The starting design was a 64-residue minibinder against an arginase family protein from Brevundimonas.

Target: LGLDRVGVLTLDAHFDLRDTDQGLTNGNPIQALLEDGLDGRRVSQIGLAPFANTRRAHDKAKAAGIAVRTARDCRERGLVAVVAQELDRLAALAEVIYVDFDIDVIDRSQWPASPGARPGGVSAQDFFDASRVIGAHSKVRAVDLTEYDPSLELGDLGSLTAGRWFCELLAGFEAR

Starting design: MTLTIEITDVDDEDGPGLEVRLTLEDPDDGVRAVLYIRLSSDAREAAERIAARIRDMFEQARRL

A model of the two together, with the target as the first chain:
């Protein structure tokens, strides 16, 4: 797949822009894609948590042209509205959109099952609503969900939340 | 839409473990969604329970 035709949207509390000089890590997959030639203007990073990211990562995102939408942006404008706007923007620039759901974007009181989850993240309901919108968008052709660590979950909250994500994606895909 | 579940032994940057991989595909439309879950190597029973629950939720949702 040619990176010149791909848009990337992430829901994530963290930038994934650590240096790759020691190889790929969980913290640098977007950086690796940029190094492979992905144009940062075809990247949206949504849900970024305050005080959980370095200034260096923020500066790298801006220099690369990445659309940065913070958790505050999501609270003030609504996560679904932010996601819909970024999908429209990426659809104008790309033939296909890949979406990475890092589930640590969900507020830690509703999603404790990621080491990176923070207070003040997005609500689980907004996450589910955004997942349906993403699933319904015809240019979204691949999605993944990462960062679910069952050793950190409370009861069965993790499997119920991840399962709901699948169900919302199904409903979205069927609405196309 | 077809849901596939794989539980495999892995050894990666976090060491040895189990990976549950749930893949949702529509072969006609080329749409693919993947859920990755990482558990410890000795947690196969938990991995199977989590995968089964998510499969059950998906099957119920399809009937709606």
């Amino acid at each position: 797949l040619g990176l010149d035709r791909v848009g990337v949207l992430t829901l994530d509390a963290h930038f994934d822009l650590r240096d790759t000089d020691q190889g790929l890590t969980n913290g640098n997959p977007i950086q690796a894609l940029l190094e492979d030639g992905l144009d940062g203007r075809r990247v949206s990073q949504i849900g970024l948590a305050p005080f959980a990211n370095t200034r260096r990562a923020h500066d790298k995102a801006k220099a690369a042209g990445i659309a940065v939408r913070t958790a505050r942006d999501c609270r003030e404008r609504g996560l679904v509205a932010v996601v819909a706007q970024e999908l429209d923007r990426l659809a104008a620039l790309a033939e296909v959109i890949y979406v990475d759901f890092d589930i640590d974007v969900i507020d830690r009181s509703q999603w404790p099952a990621s080491p990176g989850a923070r207070p003040g993240g997005v609500s689980a309901q907004d996450f589910f609503d955004a997942s349906r919108v993403i699933g319904a968008h015809s240019k979204v052709r691949a999605v993944d969900l990462t960062e679910y660590d069952p050793s950190l979950e409370l009861g069965d909250l993790g499997s119920l939340t991840a399962g709901r994500w699948f169900c919302e994606l199904l409903a979205g895909f069927e609405a196309r | 839409m077809t849901l596939t579940i794989e539980i495999t032994d892995v050894d990666d940057e976090d060491g040895p473990g189990l990976e549950v991989r749930l893949t949702l595909e529509d072969p006609d439309d080329g749409v693919r969604a993947v859920l990755y879950i990482r558990l410890s190597s000795d947690a196969r029973e938990a991995a199977e329970r989590i995968a089964a629950r998510i499969r059950d939720m998906f099957e119920q949702a399809r009937r709606l």

The binder's third strand paired through its backbone with the target's Arg141, Val143 and Leu145. Its sheet covered the hydrophobic Phe166 and Phe173 of a target helix, while its own helix ran past the target's Pro150, Asp156 and Ser159. Below, residues numbered above 64 are the target's and the rest are the binder's. All structures and binding effects were computed, not measured, and may be mistaken.

## Mutant 1

The mutations p.Ala33Ile and p.Leu35Met changed third-strand residues that touched Phe173 (Ala33) and Leu145, Ala162 and Phe166 (Leu35). The mutant was predicted to bind better than the start, and both mutations were carried forward. The binder shifted and its strand pairing rearranged. Ile33 stayed on Phe173, while Met35 met Val143, Trp165, Phe166 and Leu169. Flexible methionine plausibly suited this hydrophobic pocket, though neither mutation was tried alone.

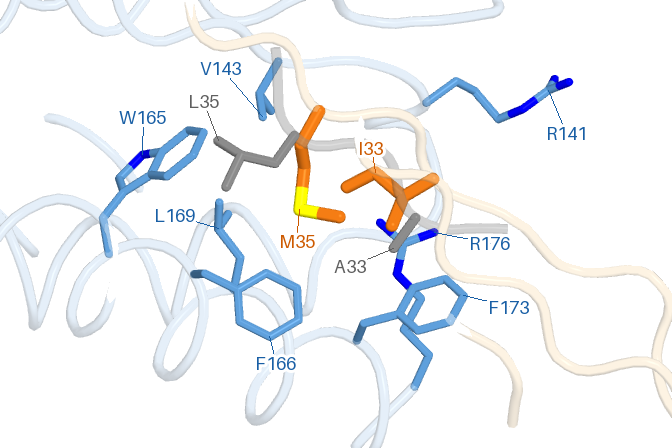
Mutations p.Leu35Met and p.Ala33Ile by Trp165, Phe166 and Phe173, with the old binder overlaid on the new pose (old side chains gray, new orange, target blue). Each close-up shows one of several predicted models, with close polar atoms joined by dashes; the description keeps to bonds found in a majority of the models.

## Mutant 2

This mutant combined p.Leu39Phe, p.Met57Gln and p.Arg62Met. Leu39 had touched Tyr148 and Pro150, helical Met57 had touched Gly163 and Cys167, and Arg62 had no stable partner. Modeling suggested a large loss of affinity. Gln57 hydrogen-bonded to Ser159 and Met62 reached Leu170, but Phe39 lost Tyr148 and the binder moved, perhaps because the ring fitted poorly.

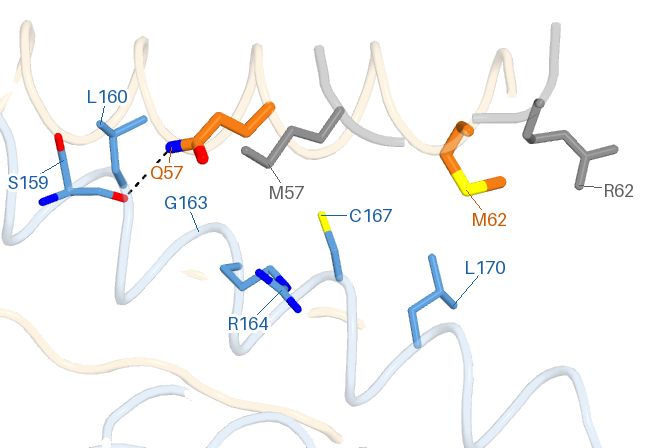
Mutations p.Met57Gln and p.Arg62Met near Ser159, Gly163 and Leu170.

## Mutant 3

In the pairing strand, p.Tyr36Phe and p.Ile37Leu replaced residues lying against Asp144 (Tyr36) and Leu145 and Trp165 (Ile37). The predicted consequence was weaker binding. The contacts persisted, leaving the loss unexplained.

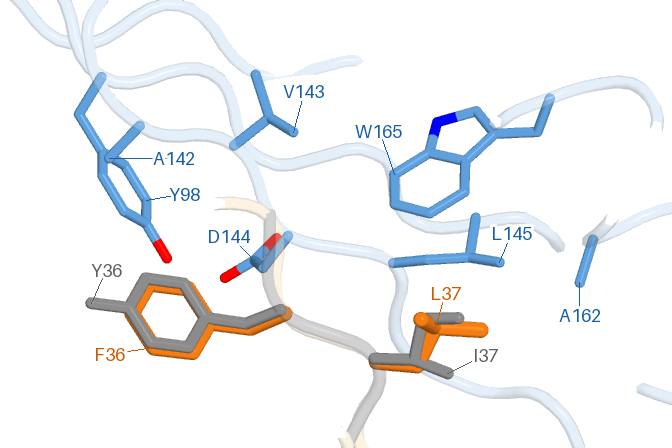
Mutations p.Tyr36Phe and p.Ile37Leu near Asp144, Leu145 and Trp165.

## Mutant 4

The mutations p.Leu3Met, p.Leu22Ile and p.Met35Lys altered the sheet, where Leu3 touched Phe166, Leu22 grazed Trp165 and Phe166, and Met35 filled its pocket. The mutant was expected to fall far short of the best design so far. No reliable binding mode emerged, probably because lysine brought a charge among hydrophobic side chains.

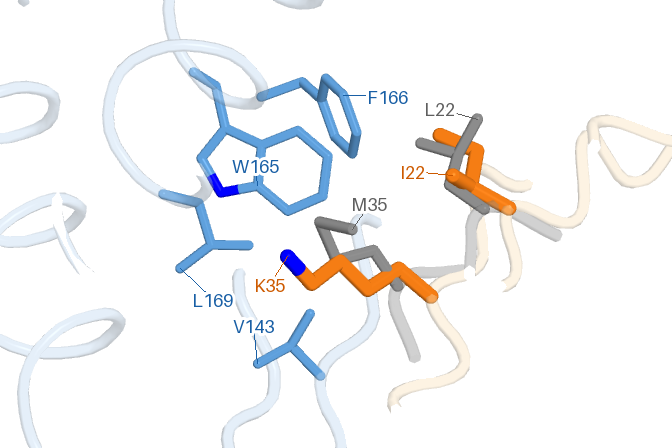
Mutations p.Met35Lys and p.Leu22Ile with Val143, Trp165, Phe166 and Leu169.

## Mutant 5

Here p.Leu3Tyr, p.Val31Ile and p.Arg53Met came together. Leu3 had rested on Phe166 and Val31 on Phe173; helical Arg53 had formed a salt bridge with Asp156 and a hydrogen bond with Ser159. The set appeared to impair predicted binding severely. Tyr3 and Ile31 left those rings, and Met53 lay on Leu160 and Gly163 without either polar bond, a likely cost.

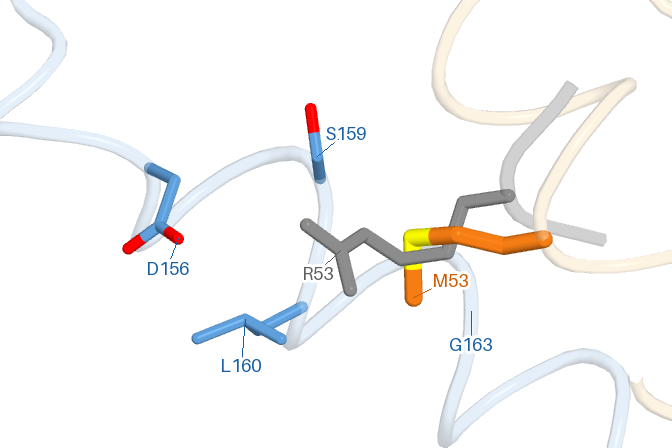
Mutation p.Arg53Met near Asp156, Ser159 and Leu160.

## Mutant 6

The helix received p.Ile50Leu, p.Arg53Gln and p.Met57Gln. Ile50 had touched Tyr148, Ser159 and Ala162, Arg53 had bridged to Asp156, and Met57 had covered Gly163 and Cys167. In the model, this looked like a step backward. Gln57 kept its partners, but Leu50 lost Tyr148. Neutral Gln53 still bonded to Ser159 without the salt bridge, suggesting that charge mattered.

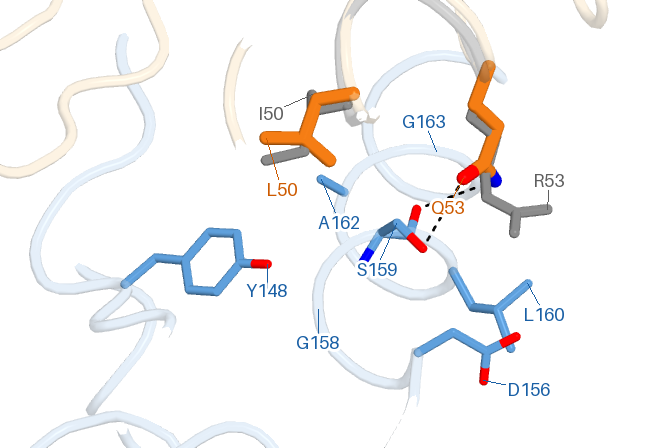
Mutations p.Ile50Leu and p.Arg53Gln near Tyr148, Asp156 and Ser159.

## Mutant 7

The pair p.Ala46Leu and p.Arg53Thr changed helix residues facing Pro150 and Asp156, respectively. The best design so far remained the better predicted binder. Leu46 added Tyr148, but Thr53, presumably too short, had no lasting contact.

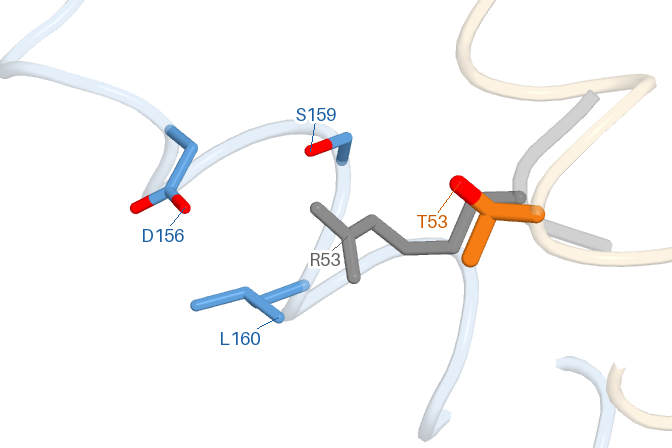
Mutation p.Arg53Thr near Asp156, Ser159 and Leu160.

## Mutant 8

The third strand took p.Met35Asn, p.Ile37Met and p.Arg38Asp. Met35 and Ile37 had both touched Trp165, and Arg38's backbone had paired with Leu145. Modeled affinity dropped sharply, and no dependable complex formed. As with lysine, a polar residue at 35 was a likely culprit.

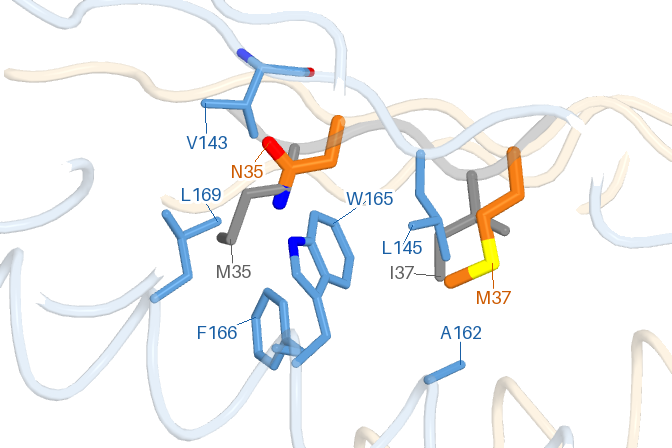
Mutations p.Met35Asn and p.Ile37Met with Leu145, Trp165 and Phe166.

## Mutant 9

The mutations p.Leu22Val and p.Leu39Met replaced one leucine skimming Trp165 and Phe166 and another resting on Tyr148 and Pro150. The computed result was a large loss in binding. Val22 touched Phe166, but Met39 lost Tyr148 and the binder shifted. Phe39 had behaved similarly, hinting that Leu39 helped set the orientation.

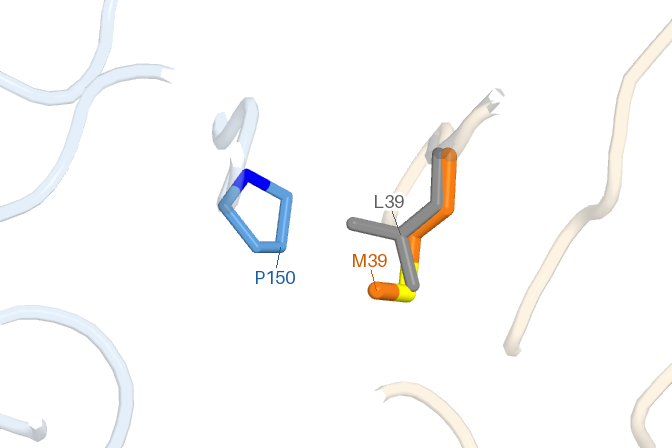
Mutation p.Leu39Met by Pro150, with the old binder overlaid on the new pose.

## Mutant 10

This mutant carried p.Asp14Phe, p.Leu24Glu and p.Ile54Glu. Loop residue Asp14 had no regular partner, Leu24 touched Phe166, Leu170 and Phe173, and Ile54 touched Phe166. It was predicted to trail the best design so far badly. No credible placement was found, probably because both glutamates faced hydrophobic surface.

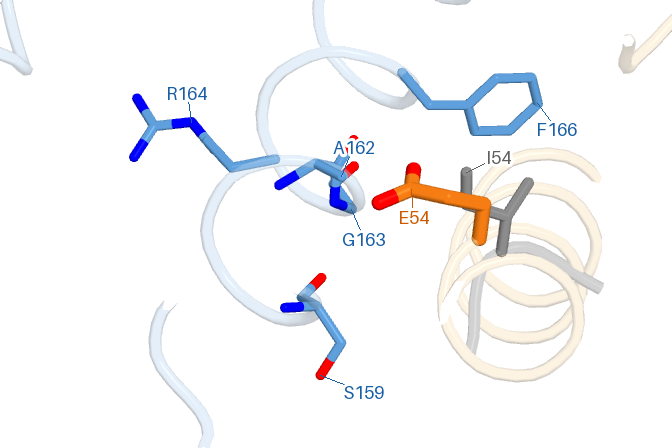
Mutation p.Ile54Glu near Gly163 and Phe166, with the mutant overlaid on the earlier pose.

## Mutant 11

The mutations p.Leu3Trp and p.Ile33His replaced aliphatic residues on Phe166 and Phe173, respectively. Together they appeared to weaken modeled binding greatly. His33 kept Phe173, but Trp3 found no consistent partner and Leu24 lost Phe166. The rings may have disturbed the sheet's close fit.

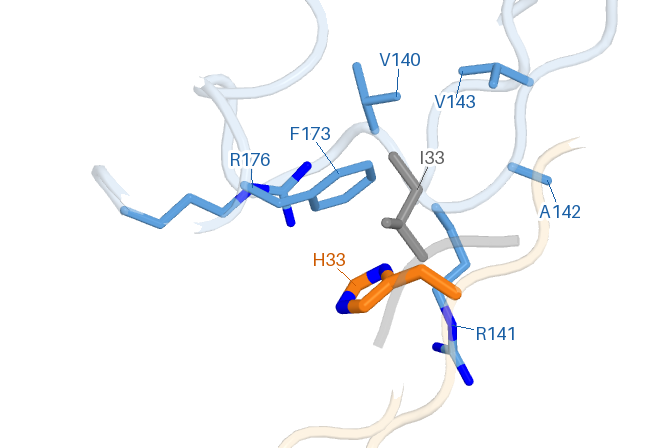
Mutation p.Ile33His near Arg141, Val143 and Phe173.

## Mutant 12

Next, p.Leu3His and p.Arg53Glu changed the residues meeting Phe166 and Asp156, respectively. By prediction, this was a major setback. His3 left Phe166, and Glu53 only rested against Ser159, its negative charge probably repelled by Asp156.

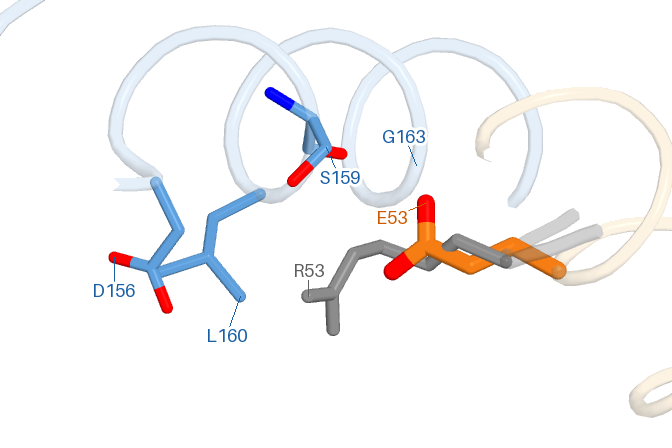
Mutation p.Arg53Glu near Asp156 and Ser159.

## Mutant 13

The pair p.Leu24Phe and p.Ile33Glu altered two residues on Phe173, with Leu24 also touching Phe166 and Leu170. The best design so far was by far the stronger predicted binder. Glu33 formed salt bridges with Arg141 and Arg176, but Phe24 lost Phe166, and Val34 lost its backbone pairing with Arg141. The bridges apparently could not repay the disrupted fit.

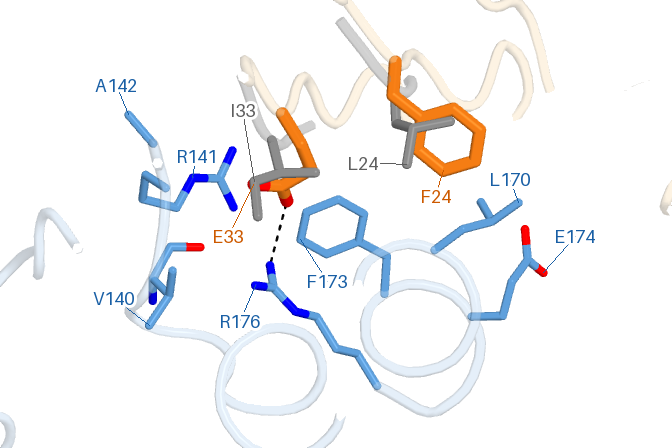
Mutations p.Ile33Glu and p.Leu24Phe near Arg141, Phe173 and Arg176.

## Mutant 14

This mutant joined p.Val31Ala, p.Tyr36Asn and p.Met57Gln. Val31 had touched Phe173, Tyr36 had paired with the target strand beside Asp144, and Met57 had touched Gly163 and Cys167. Modeling suggested a gain in affinity, and all three were carried forward. Unchanged contacts offered no explanation, and no single mutation could be credited. Gln57's presence here did suggest that the losses in mutants 2 and 6 arose elsewhere.

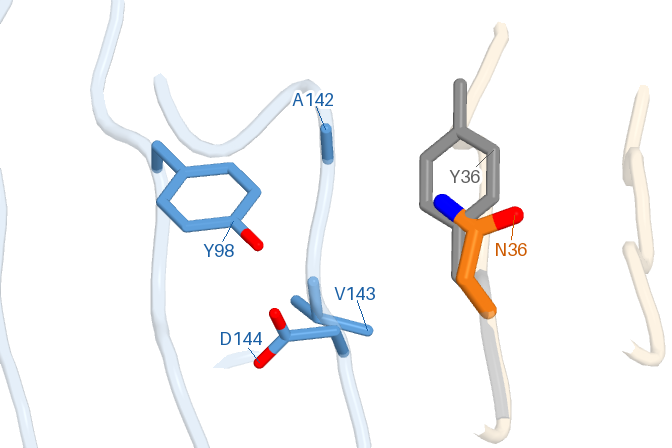
Mutation p.Tyr36Asn near Val143 and Asp144.

## Mutant 15

The mutations p.Glu19Leu and p.Arg32Gln changed two strand residues: Glu19 had no steady partner, and Arg32 brushed Arg141 and Phe173. Predicted binding fell steeply. Leu19 remained off the target. Gln32's backbone paired with Arg141 and Val143 as the binder shifted, pulling Leu3 from Phe166 and Leu24 from Phe173, which may explain the loss.

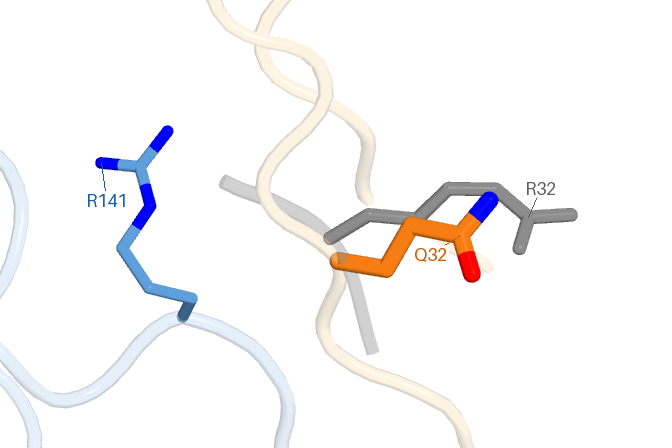
Mutation p.Arg32Gln by Arg141, with the old binder overlaid on the new pose.

## Mutant 16

Here p.Arg32Gln accompanied p.Val34Ile. Arg32 had been peripheral, while Val34's backbone paired with Arg141 and Val143. The mutant was expected to track the best design so far closely, and was not kept. Both positions retained their contacts. That tolerance cast suspicion on p.Glu19Leu in mutant 15, presumably acting indirectly.

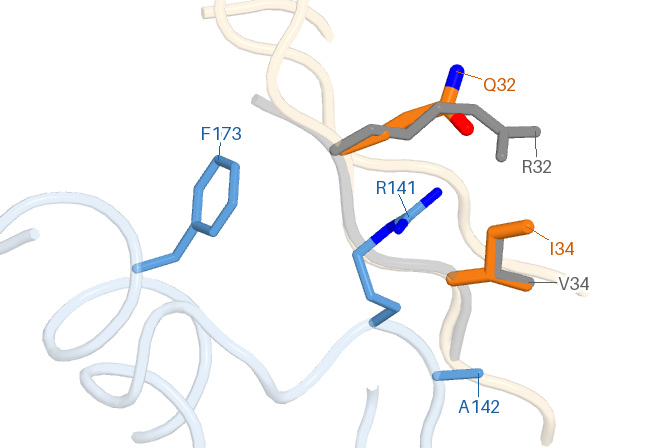
Mutations p.Val34Ile and p.Arg32Gln near Arg141, Ala142 and Phe173.

## Mutant 17

The mutations p.Leu3Phe, p.Val34Ile and p.Arg53Ile altered the Phe166 contact, a strand-pairing residue and the partner of Asp156, respectively. They appeared to impair computed binding heavily. Phe3 kept Phe166 and Ile34 its pairing, but Ile53 only leaned on Ser159. Its lost polar bonds were a likely cause, though Phe3 may have contributed.

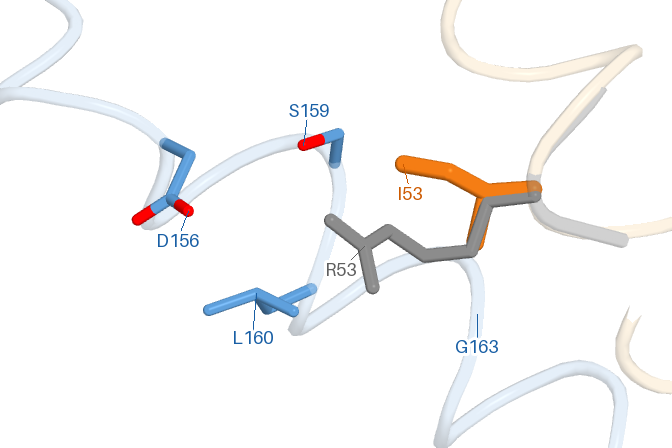
Mutation p.Arg53Ile near Asp156, Ser159 and Leu160.

## The final design

Mutant 14 was the best overall, predicted to outbind the start through a confidently modeled interface. It carried p.Val31Ala, p.Ala33Ile, p.Leu35Met, p.Tyr36Asn and p.Met57Gln.

Final design: MTLTIEITDVDDEDGPGLEVRLTLEDPDDGARIVMNIRLSSDAREAAERIAARIRDQFEQARRL

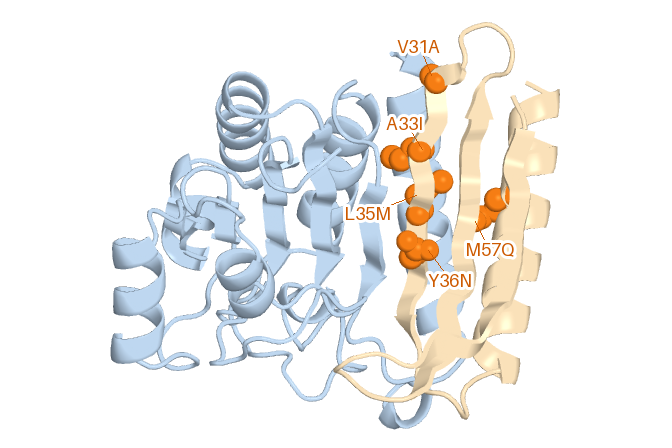
The final complex, with the target pale blue, the binder pale orange and the mutated side chains as orange spheres.

The predictions favored a strand pairing with the target's Arg141, Val143 and Leu145 through binder positions 34, 36 and 38, where 34 and 36 allowed some side-chain variety. They favored aliphatic side chains on the hydrophobic face: Met35 among Val143, Phe166 and Leu169, Ile37 on Trp165, Leu3 and Ile54 on Phe166, and Leu24 and Ile33 on Phe173. Further along, they favored Leu39 and Ile50 against Tyr148, and the long, positive Arg53 reaching Asp156 and Ser159.

They disfavored polar or charged residues at 24, 33, 35 and 54, aromatic rings at 3 and 39, and every replacement tried for Arg53. Because mutations always came in groups, these preferences were inferences rather than isolated effects.